The target was an alpha-1,2-fucosyltransferase from Bacteroidaceae.

Target sequence: MNAILSAIALNQHYHYPINIYWEKTSDCCAEYTDLFQPIEIEDITISSLHKFYLKPGGKNNLFIPNIWRSMLFDASYKGNKILDMDFNNLIKGKDKIYITAYNRFCPLKIQHSIGRFFRPIESIENIINEITQKYESNIIGVHIRRTDNIAAIAENPIEKFISLMNKEIEVNPLCKFYLASDDYQIKEIFLEKFPNRIISPKWELSRNTVKGMKNAVTELYCLSRTKKIIGCTNSTYSNTASRLYNIPLIL

Starting minibinder sequence: GLRVTNPDIDVEQKFLPEDNILQFKFEKDGIKYTVEFFIDLEEEEKSYENIKKFLKENYGILLE

Structure prediction before any mutation:
Amino acid sequence: MNAILSAIALNQHYHYPINIYWEKTSDCCAEYTDLFQPIEIEDITISSLHKFYLKPGGKNNLFIPNIWRSMLFDASYKGNKILDMDFNNLIKGKDKIYITAYNRFCPLKIQHSIGRFFRPIESIENIINEITQKYESNIIGVHIRRTDNIAAIAENPIEKFISLMNKEIEVNPLCKFYLASDDYQIKEIFLEKFPNRIISPKWELSRNTVKGMKNAVTELYCLSRTKKIIGCTNSTYSNTASRLYNIPLIL
Amino acid sequence: GLRVTNPDIDVEQKFLPEDNILQFKFEKDGIKYTVEFFIDLEEEEKSYENIKKFLKENYGILLE
Repeated sequence: MNAILSAIALNQHYHYPINIYWEKTSDCCAEYTDLFQPIEIEDITISSLHKFYLKPGGKNNLFIPNIWRSMLFDASYKGNKILDMDFNNLIKGKDKIYITAYNRFCPLKIQHSIGRFFRPIESIENIINEITQKYESNIIGVHIRRTDNIAAIAENPIEKFISLMNKEIEVNPLCKFYLASDDYQIKEIFLEKFPNRIISPKWELSRNTVKGMKNAVTELYCLSRTKKIIGCTNSTYSNTASRLYNIPLIL
Repeated sequence: GLRVTNPDIDVEQKFLPEDNILQFKFEKDGIKYTVEFFIDLEEEEKSYENIKKFLKENYGILLE
């Protein structure tokens, strides 16, 4: 998401056409179109990465794509190397520019909520609506990440979530929670500790399957439609759920 | 920035410009809170009004 947001910011500031080539990785095994509808911005396209010369050069491909790109593009940049640079200097005198990025790659920022740009596919949206139609007006999102983020685990002890949830119940005894977690043991602990208060669908959340990625997007949007999120520090997932529709994030 | 007007709570406010986040840190009833809000610059005044309402309703924090 952050790399696409940087591309949108460049398009809005400079009005350049931008072609985004989505590469599947071990951290994201789904195509963009498996998850989201097309971005409704006139000069921006997102498509699958198929051409070898658009792939990053490395030892596994003998740096051959880099040689081809020098023939096809006036400049090639790595996003993490240009993040703090003046983009006007990077584009000066150049017609075609290639950028590889896994995260934000320019200082320009999207100045509004990101939910308008990223719209789930209809099948995902239908599942989100089925879950969220069960929401009461006092629904609170809870995001607990355990399995692949050592910093989030260390800074977000279980006791933090229990204490905050108990406080919410003290203030409003009728409050209920949507619980998102990548750890089934955590889900079981919280379901026992807070009986009859938790919506927490049991589904695969693996980044290694398309279904797991679809379920992760579904859960992200289920969180984003709550009144507030009790989340994880150092978690892009918690932050993104808050940013989609500008709901408060409690850490 | 917003200003805290109630005398009973010491609230630390910090703007995180990288993501347009306004962060509040405070303690209430023995619990240390960090609460973050995204500021939508296209609807900046609405963002601030929503923050004021949320902090007042949830924690009794008064801002101007």

All structures and changes in binding described here were computed predictions, and none was measured.

The first variant carried the mutations D19W, I21S and L41N. The binder's loop residue D19 had grazed target K109 and R243, I21 on strand 2 had grazed target N239, and loop residue L41 had met target Q111 through packing and a backbone hydrogen bond. Assessed against the target, the variant showed about the same predicted affinity. W19 rested on target N239, S21 had no lasting contact, and N41 added a hydrogen bond to target Q111. Losing the salt bridge from binder E18 to target R104 may have offset these additions. The starting design remained the parent sequence, the base for further mutations.

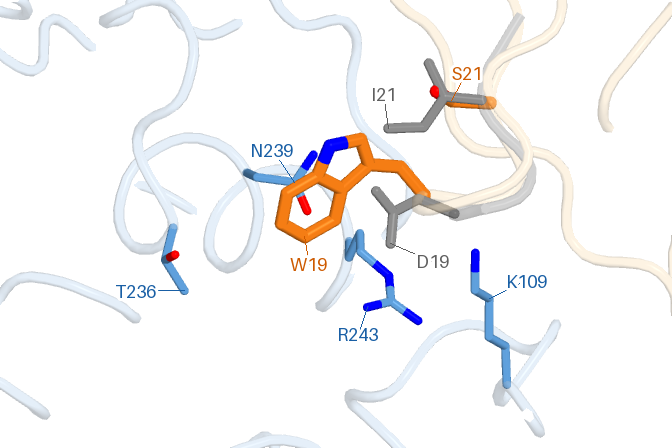
D19W and I21S near target K109, T236, N239 and R243, with old side chains in gray, new ones in orange and target residues in blue. These views use one predicted model apiece and draw its polar contacts as dashes; the text follows the consensus of the predictions, so the two can differ.

Next came Y33E, L41V and E42M. On strand 3, Y33 had lain against target L164. Loop residues L41 and E42 had both bonded to the backbone of target Q111, and E42 had also touched target H112 and paired with target R116. The variant was predicted to be a worse binder than the parent sequence and was dropped. E33 formed a salt bridge with target K167, but binder D29 lost its own. V41 preserved the leucine's contacts, whereas M42 kept only target H112, so weaker anchoring of this loop may have contributed.

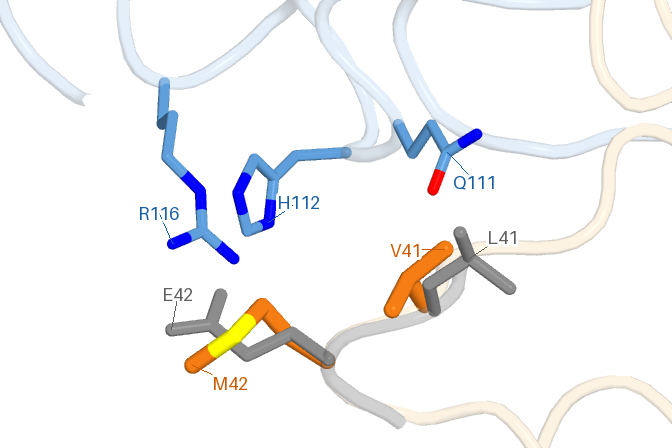
E42M and L41V beside target Q111, H112 and R116.

E36K and E42W replaced that same loop glutamate and one on strand 3, which had paired with the backbone of target L249 and touched target L251. Bearing these mutations, the binder was predicted to bind more strongly, and both entered the parent sequence. The backbone bonds survived, while K36 added packing against target L249 and W42 against target Q111. Lysine's long aliphatic stem and the broad indole ring probably buried enough surface to outweigh the lost salt bridge to target R116, though neither mutation was tested alone.

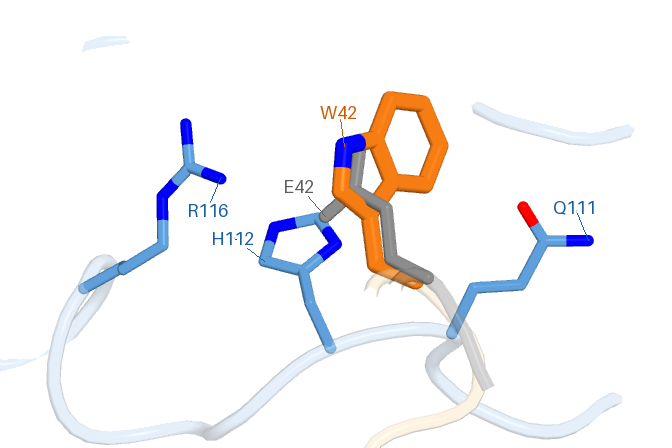
E42W with target Q111, H112 and R116.

The following variant combined E18I, F38A and L41Q. Loop residue E18 had formed a salt bridge with target R104, F38 on strand 3 had covered target N239, S242 and R243, and L41 had leaned on target Q111. Compared with the parent sequence, predicted binding was worse, and the mutations were discarded. I18 still reached target R104 through packing and a backbone hydrogen bond, but A38 and Q41 made only glancing contacts. Removing the aromatic ring was a plausible cost, as was losing the charge pair.

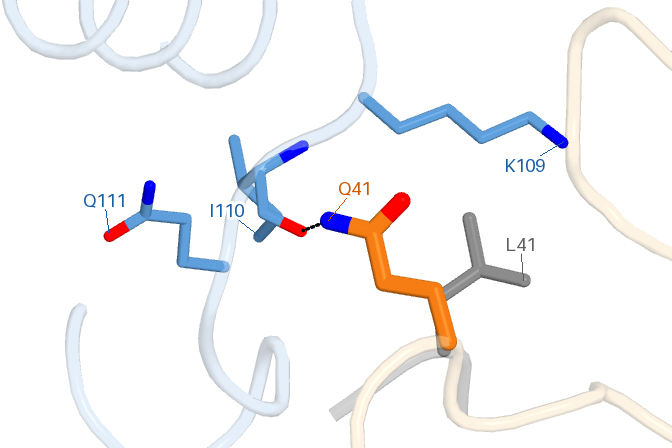
L41Q alongside target K109, I110 and Q111.

T5K, I9M and E18Q all fell in binder loops. T5 and I9 had made no stable contact, while E18 had paired with target R104. Evaluation against the target predicted essentially no change in affinity, so the parent sequence stood. K5 and M9 stayed off the interface, and Q18 met target R104 through packing and a backbone hydrogen bond. Binder D19 took over the salt bridge, which may explain why the charge at position 18 was dispensable.

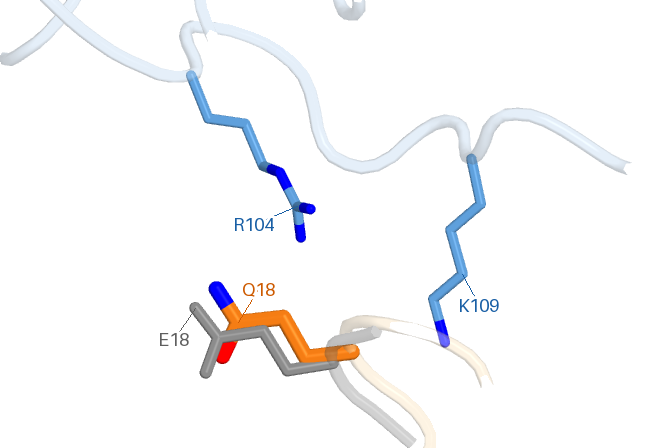
E18Q near target R104 and K109.

I9M and E18Q were then tried with N20P. Binder I9 had been off the interface, E18 had paired with target R104, and loop residue N20 had hydrogen-bonded to target K109. This variant was a better predicted binder than the parent sequence and replaced it. The contacts did not explain the gain, since Q18 only brushed the target and neither M9 nor P20 touched it consistently. Comparison with the previous variant pointed to proline, which may have stiffened the loop, although the absence of T5K was a second difference.

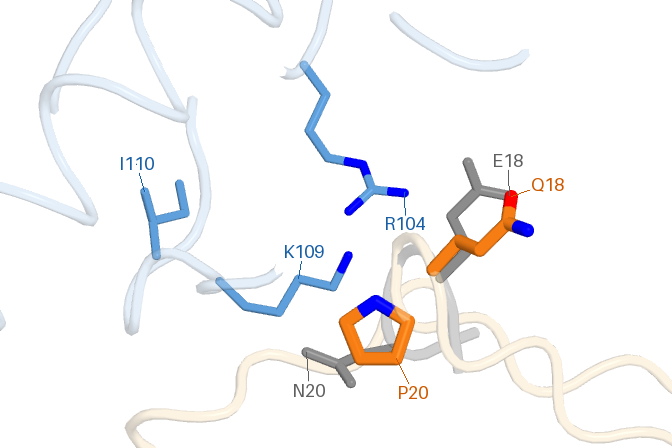
E18Q and N20P with target R104, K109 and I110.

Q13M, F37L and I39V followed. Of the original residues, only F37 on strand 3 had held a steady contact, against target P248; Q13 lay on strand 1 and I39 in a loop. With these mutations, the binder was expected to bind more tightly, and all three were carried forward. L37 still met target P248, and M13 and V39 stayed off the interface. Elsewhere, P20 settled against target K109 and I31 against target S163 and L164, while binder F38 and D40 lost some packing. Altered packing within the binder may have changed how it sat on the target.

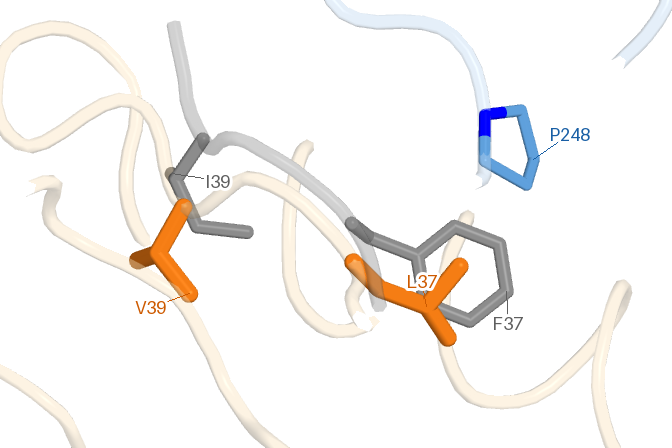
F37L and I39V with target P248.

Another variant joined D19A to two reversions, P20N and L37F. In the parent sequence, D19 had formed a salt bridge with target R243, P20 had touched target K109, and L37 had touched target P248. Relative to that sequence, computed binding was worse, and the variant was set aside. A19 lost contact, N20 only skimmed target K109, and I31 left target S163 and L164. Either the missing salt bridge or the reversions could have accounted for the decline.

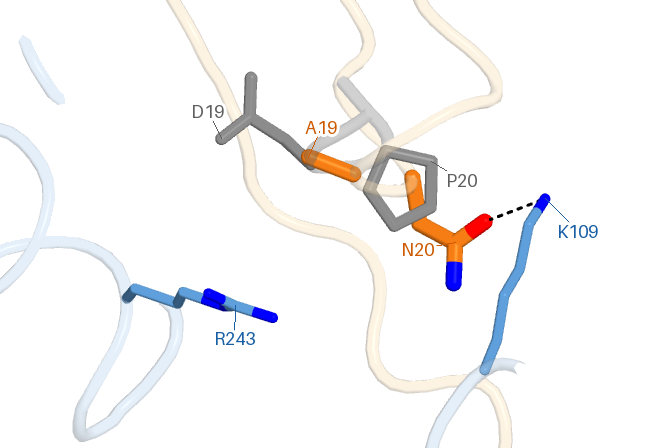
P20N and D19A beside target K109 and R243.

F38M, L41Q and Y59I were tested together. F38 had rested on target N246, while L41 had lightly touched target K109, and Y59, on the binder's helix, had grazed target I250. Set against the target, this variant showed a large loss in predicted affinity and was not kept. M38 reached target R243 and N246, and Q41 lay against target K109, but I59 had no stable contact. Binder Y33 lost target I250, and I31 moved from target S163 and L164 to K160. The aromatic residues may have helped position strand 3 in ways their modest direct contacts concealed.

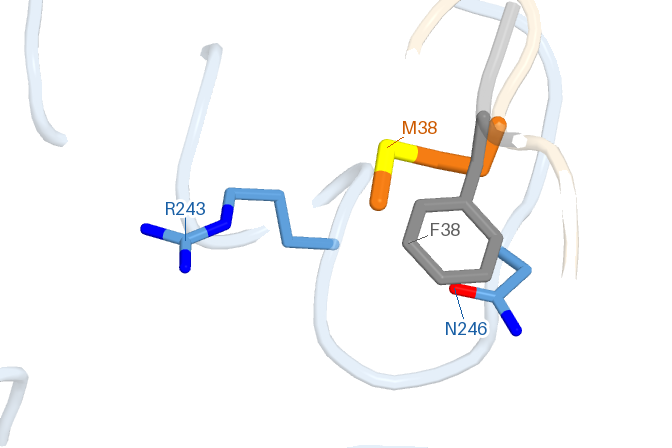
F38M next to target R243 and N246.

D19W returned, this time with I31A. D19 had paired with target R243, and I31 on strand 3 had nestled against S163 and L164 of a target helix. The variant was modelled as a far worse binder than the parent sequence, which was retained. W19 lay against target R243 without a salt bridge, A31 scarcely reached target K167, and binder D29 lost its salt bridge to that lysine. D19W had been tolerated in the first variant, when the aspartate had no salt bridge to lose. Here, losing charge pairing and hydrophobic bulk together probably compounded the cost.

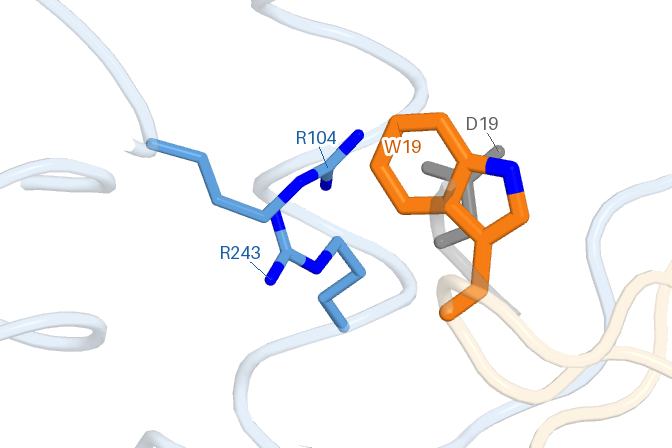
D19W with target R104 and R243.

P20V, V35W and N58S altered separate parts of the binder. P20 had contacted target K109, V35 on strand 3 had sat against target I250, and helix residue N58 had hydrogen-bonded to target K228. Carrying these mutations, the binder was predicted to bind far less strongly, and none was adopted. The complex could not be modelled reliably, so no new contacts could be assigned. A tryptophan crowding the paired strands was one possible cause, but the other mutations could not be excluded.

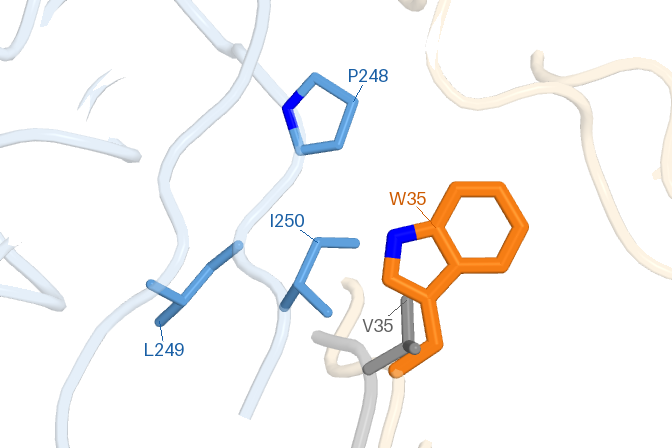
V35W near target P248, L249 and I250.

The next mutations were P17V, K36Q and F54Y. Loop residue P17 had brushed target K109, K36 had stretched along target L249 and L251, and helix residue F54 had covered target K228 and P248. Against the parent sequence, the prediction came out worse, and nothing was carried forward. V17 remained marginal, Q36 kept its backbone bond to target L249 but stopped packing there, and Y54 retained only target P248. Thinner packing at both sites, along with the departure of binder I31 from target S163 and L164, probably contributed.

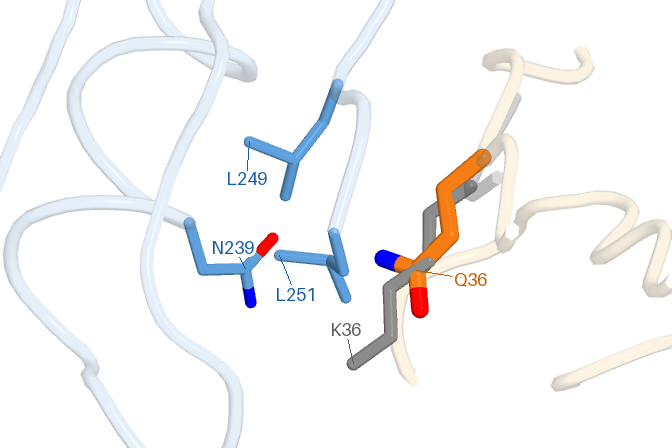
K36Q beside target N239, L249 and L251.

P20Q and K36W replaced the proline that had touched target K109 and the lysine that had lain along target L249 and L251. Evaluated against the target, the variant lost predicted affinity, leaving the parent sequence in place. W36 reproduced the lysine's contacts, and Q20 hydrogen-bonded to the backbone of target I110. However, Q18 lost its backbone bond to target K109 and D19 its salt bridge to target R243. This fitted the idea that proline organized the loop, though the bulky tryptophan may also have mattered.

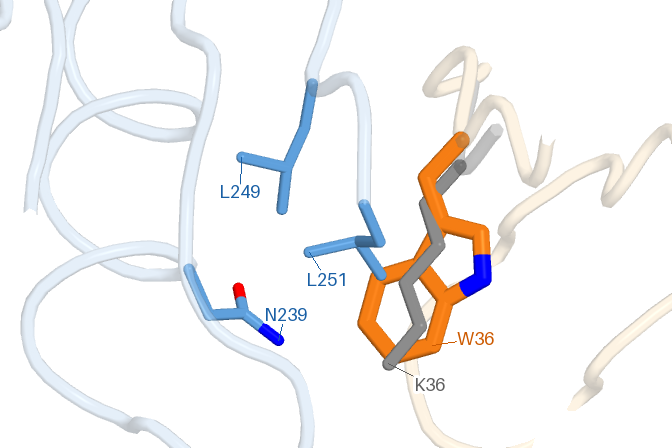
K36W with target N239, L249 and L251.

P20I, K36M and F54Q revisited those two positions and the phenylalanine that had rested on target K228 and P248. The result was predicted to be a much poorer binder than the parent sequence and was rejected. The binder shifted on the target: M36 kept the lysine's contacts, but I20 had no steady partner and Q54 touched only target P248. Replacing an aromatic ring with a flexible polar chain may have loosened the helix's support, on top of any cost of removing proline.

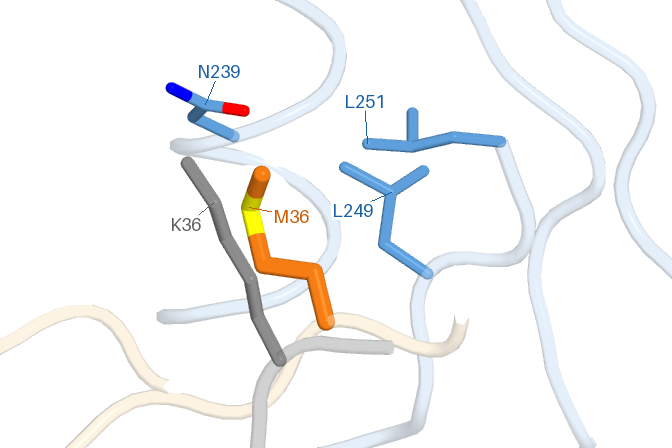
K36M alongside target N239, L249 and L251.

L37A and L41G trimmed two binder leucines, the first of which had pressed against target P248 while the second had only grazed target K109. With both mutations, the binder was expected to bind much more weakly, so the leucines stayed. Neither new residue held a contact, and binder residues 18 to 20 lost interactions with target K109 and R243. Alanine was probably too short to fill a site that leucine and phenylalanine had both reached, and glycine may have made its loop too flexible.

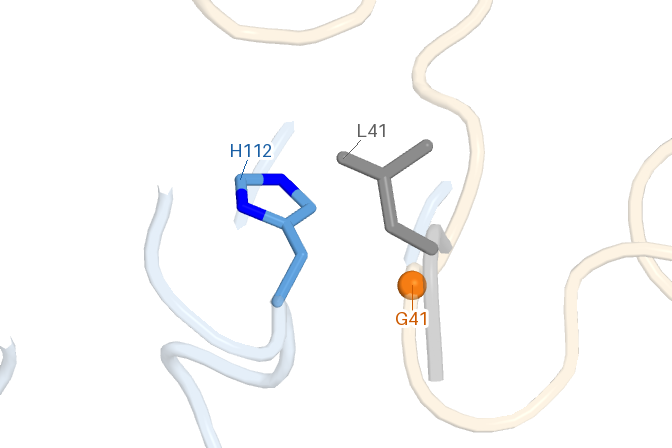
L41G near target H112, with the old binder superimposed on the new pose.

I31E, F38Y and L41I changed residues that had respectively packed against target S163 and L164, rested on target N246, and brushed target K109. In comparison with the parent sequence, predicted binding was worse, and the variant was dropped. E31 touched target K160, L164 and K167 and hydrogen-bonded to target S163, Y38 added target S242 and R243, and I41 settled on target K109. Despite this wider contact, binder D19 and D29 lost their salt bridges. Placing a carboxylate beside a target leucine and near binder D29 may have been unfavorable.

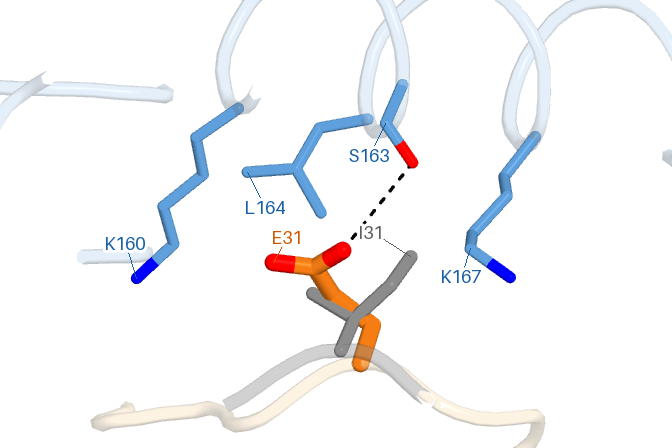
I31E among target K160, S163, L164 and K167.

The best design overall carried I9M, Q13M, E18Q, N20P, E36K, F37L, I39V and E42W. It was predicted to bind far better than the starting design, and its interface was modelled with confidence.

Final sequence: GLRVTNPDMDVEMKFLPQDPILQFKFEKDGIKYTVKLFVDLWEEEKSYENIKKFLKENYGILLE

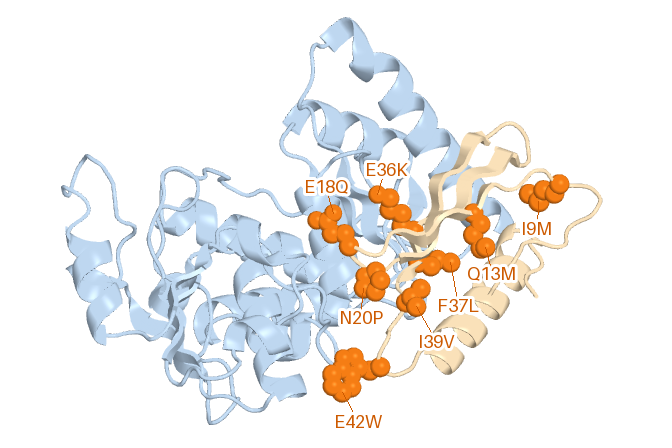
The whole final complex, with the target in pale blue, the binder in pale orange and side chains that differ from the start as orange spheres.

The predictions favored a binder whose strand 3 paired with the target's terminal strand, through backbone bonds from T34 to target L251 and from K36 to target L249. Hydrophobic side chains surrounded that pairing: I31 and Y33 against target L164, Y33 and a compact V35 against target I250, and L37 and F54 against target P248. The preferred design also had lysine's long side chain at binder position 36, phenylalanine at 38 and tryptophan at 42. In the final model, W42 lay against target Q12, H13, I110 and Q111 and hydrogen-bonded to the backbone of target K109 and I110. Around these, the predictions favored acidic D19 and D29 facing target R243 and K167, polar N58 facing target K228, and proline at binder position 20.

They disfavored variants that cut binder positions 31, 37 or 38 to alanine, put glutamate at 31 or 33, placed tryptophan at 35, or replaced P20, K36, F54 or Y59. Because every variant carried several mutations, each of these preferences remained an inference. Extra contacts at a mutated site often came with losses elsewhere, so local gains alone were a poor guide to predicted affinity.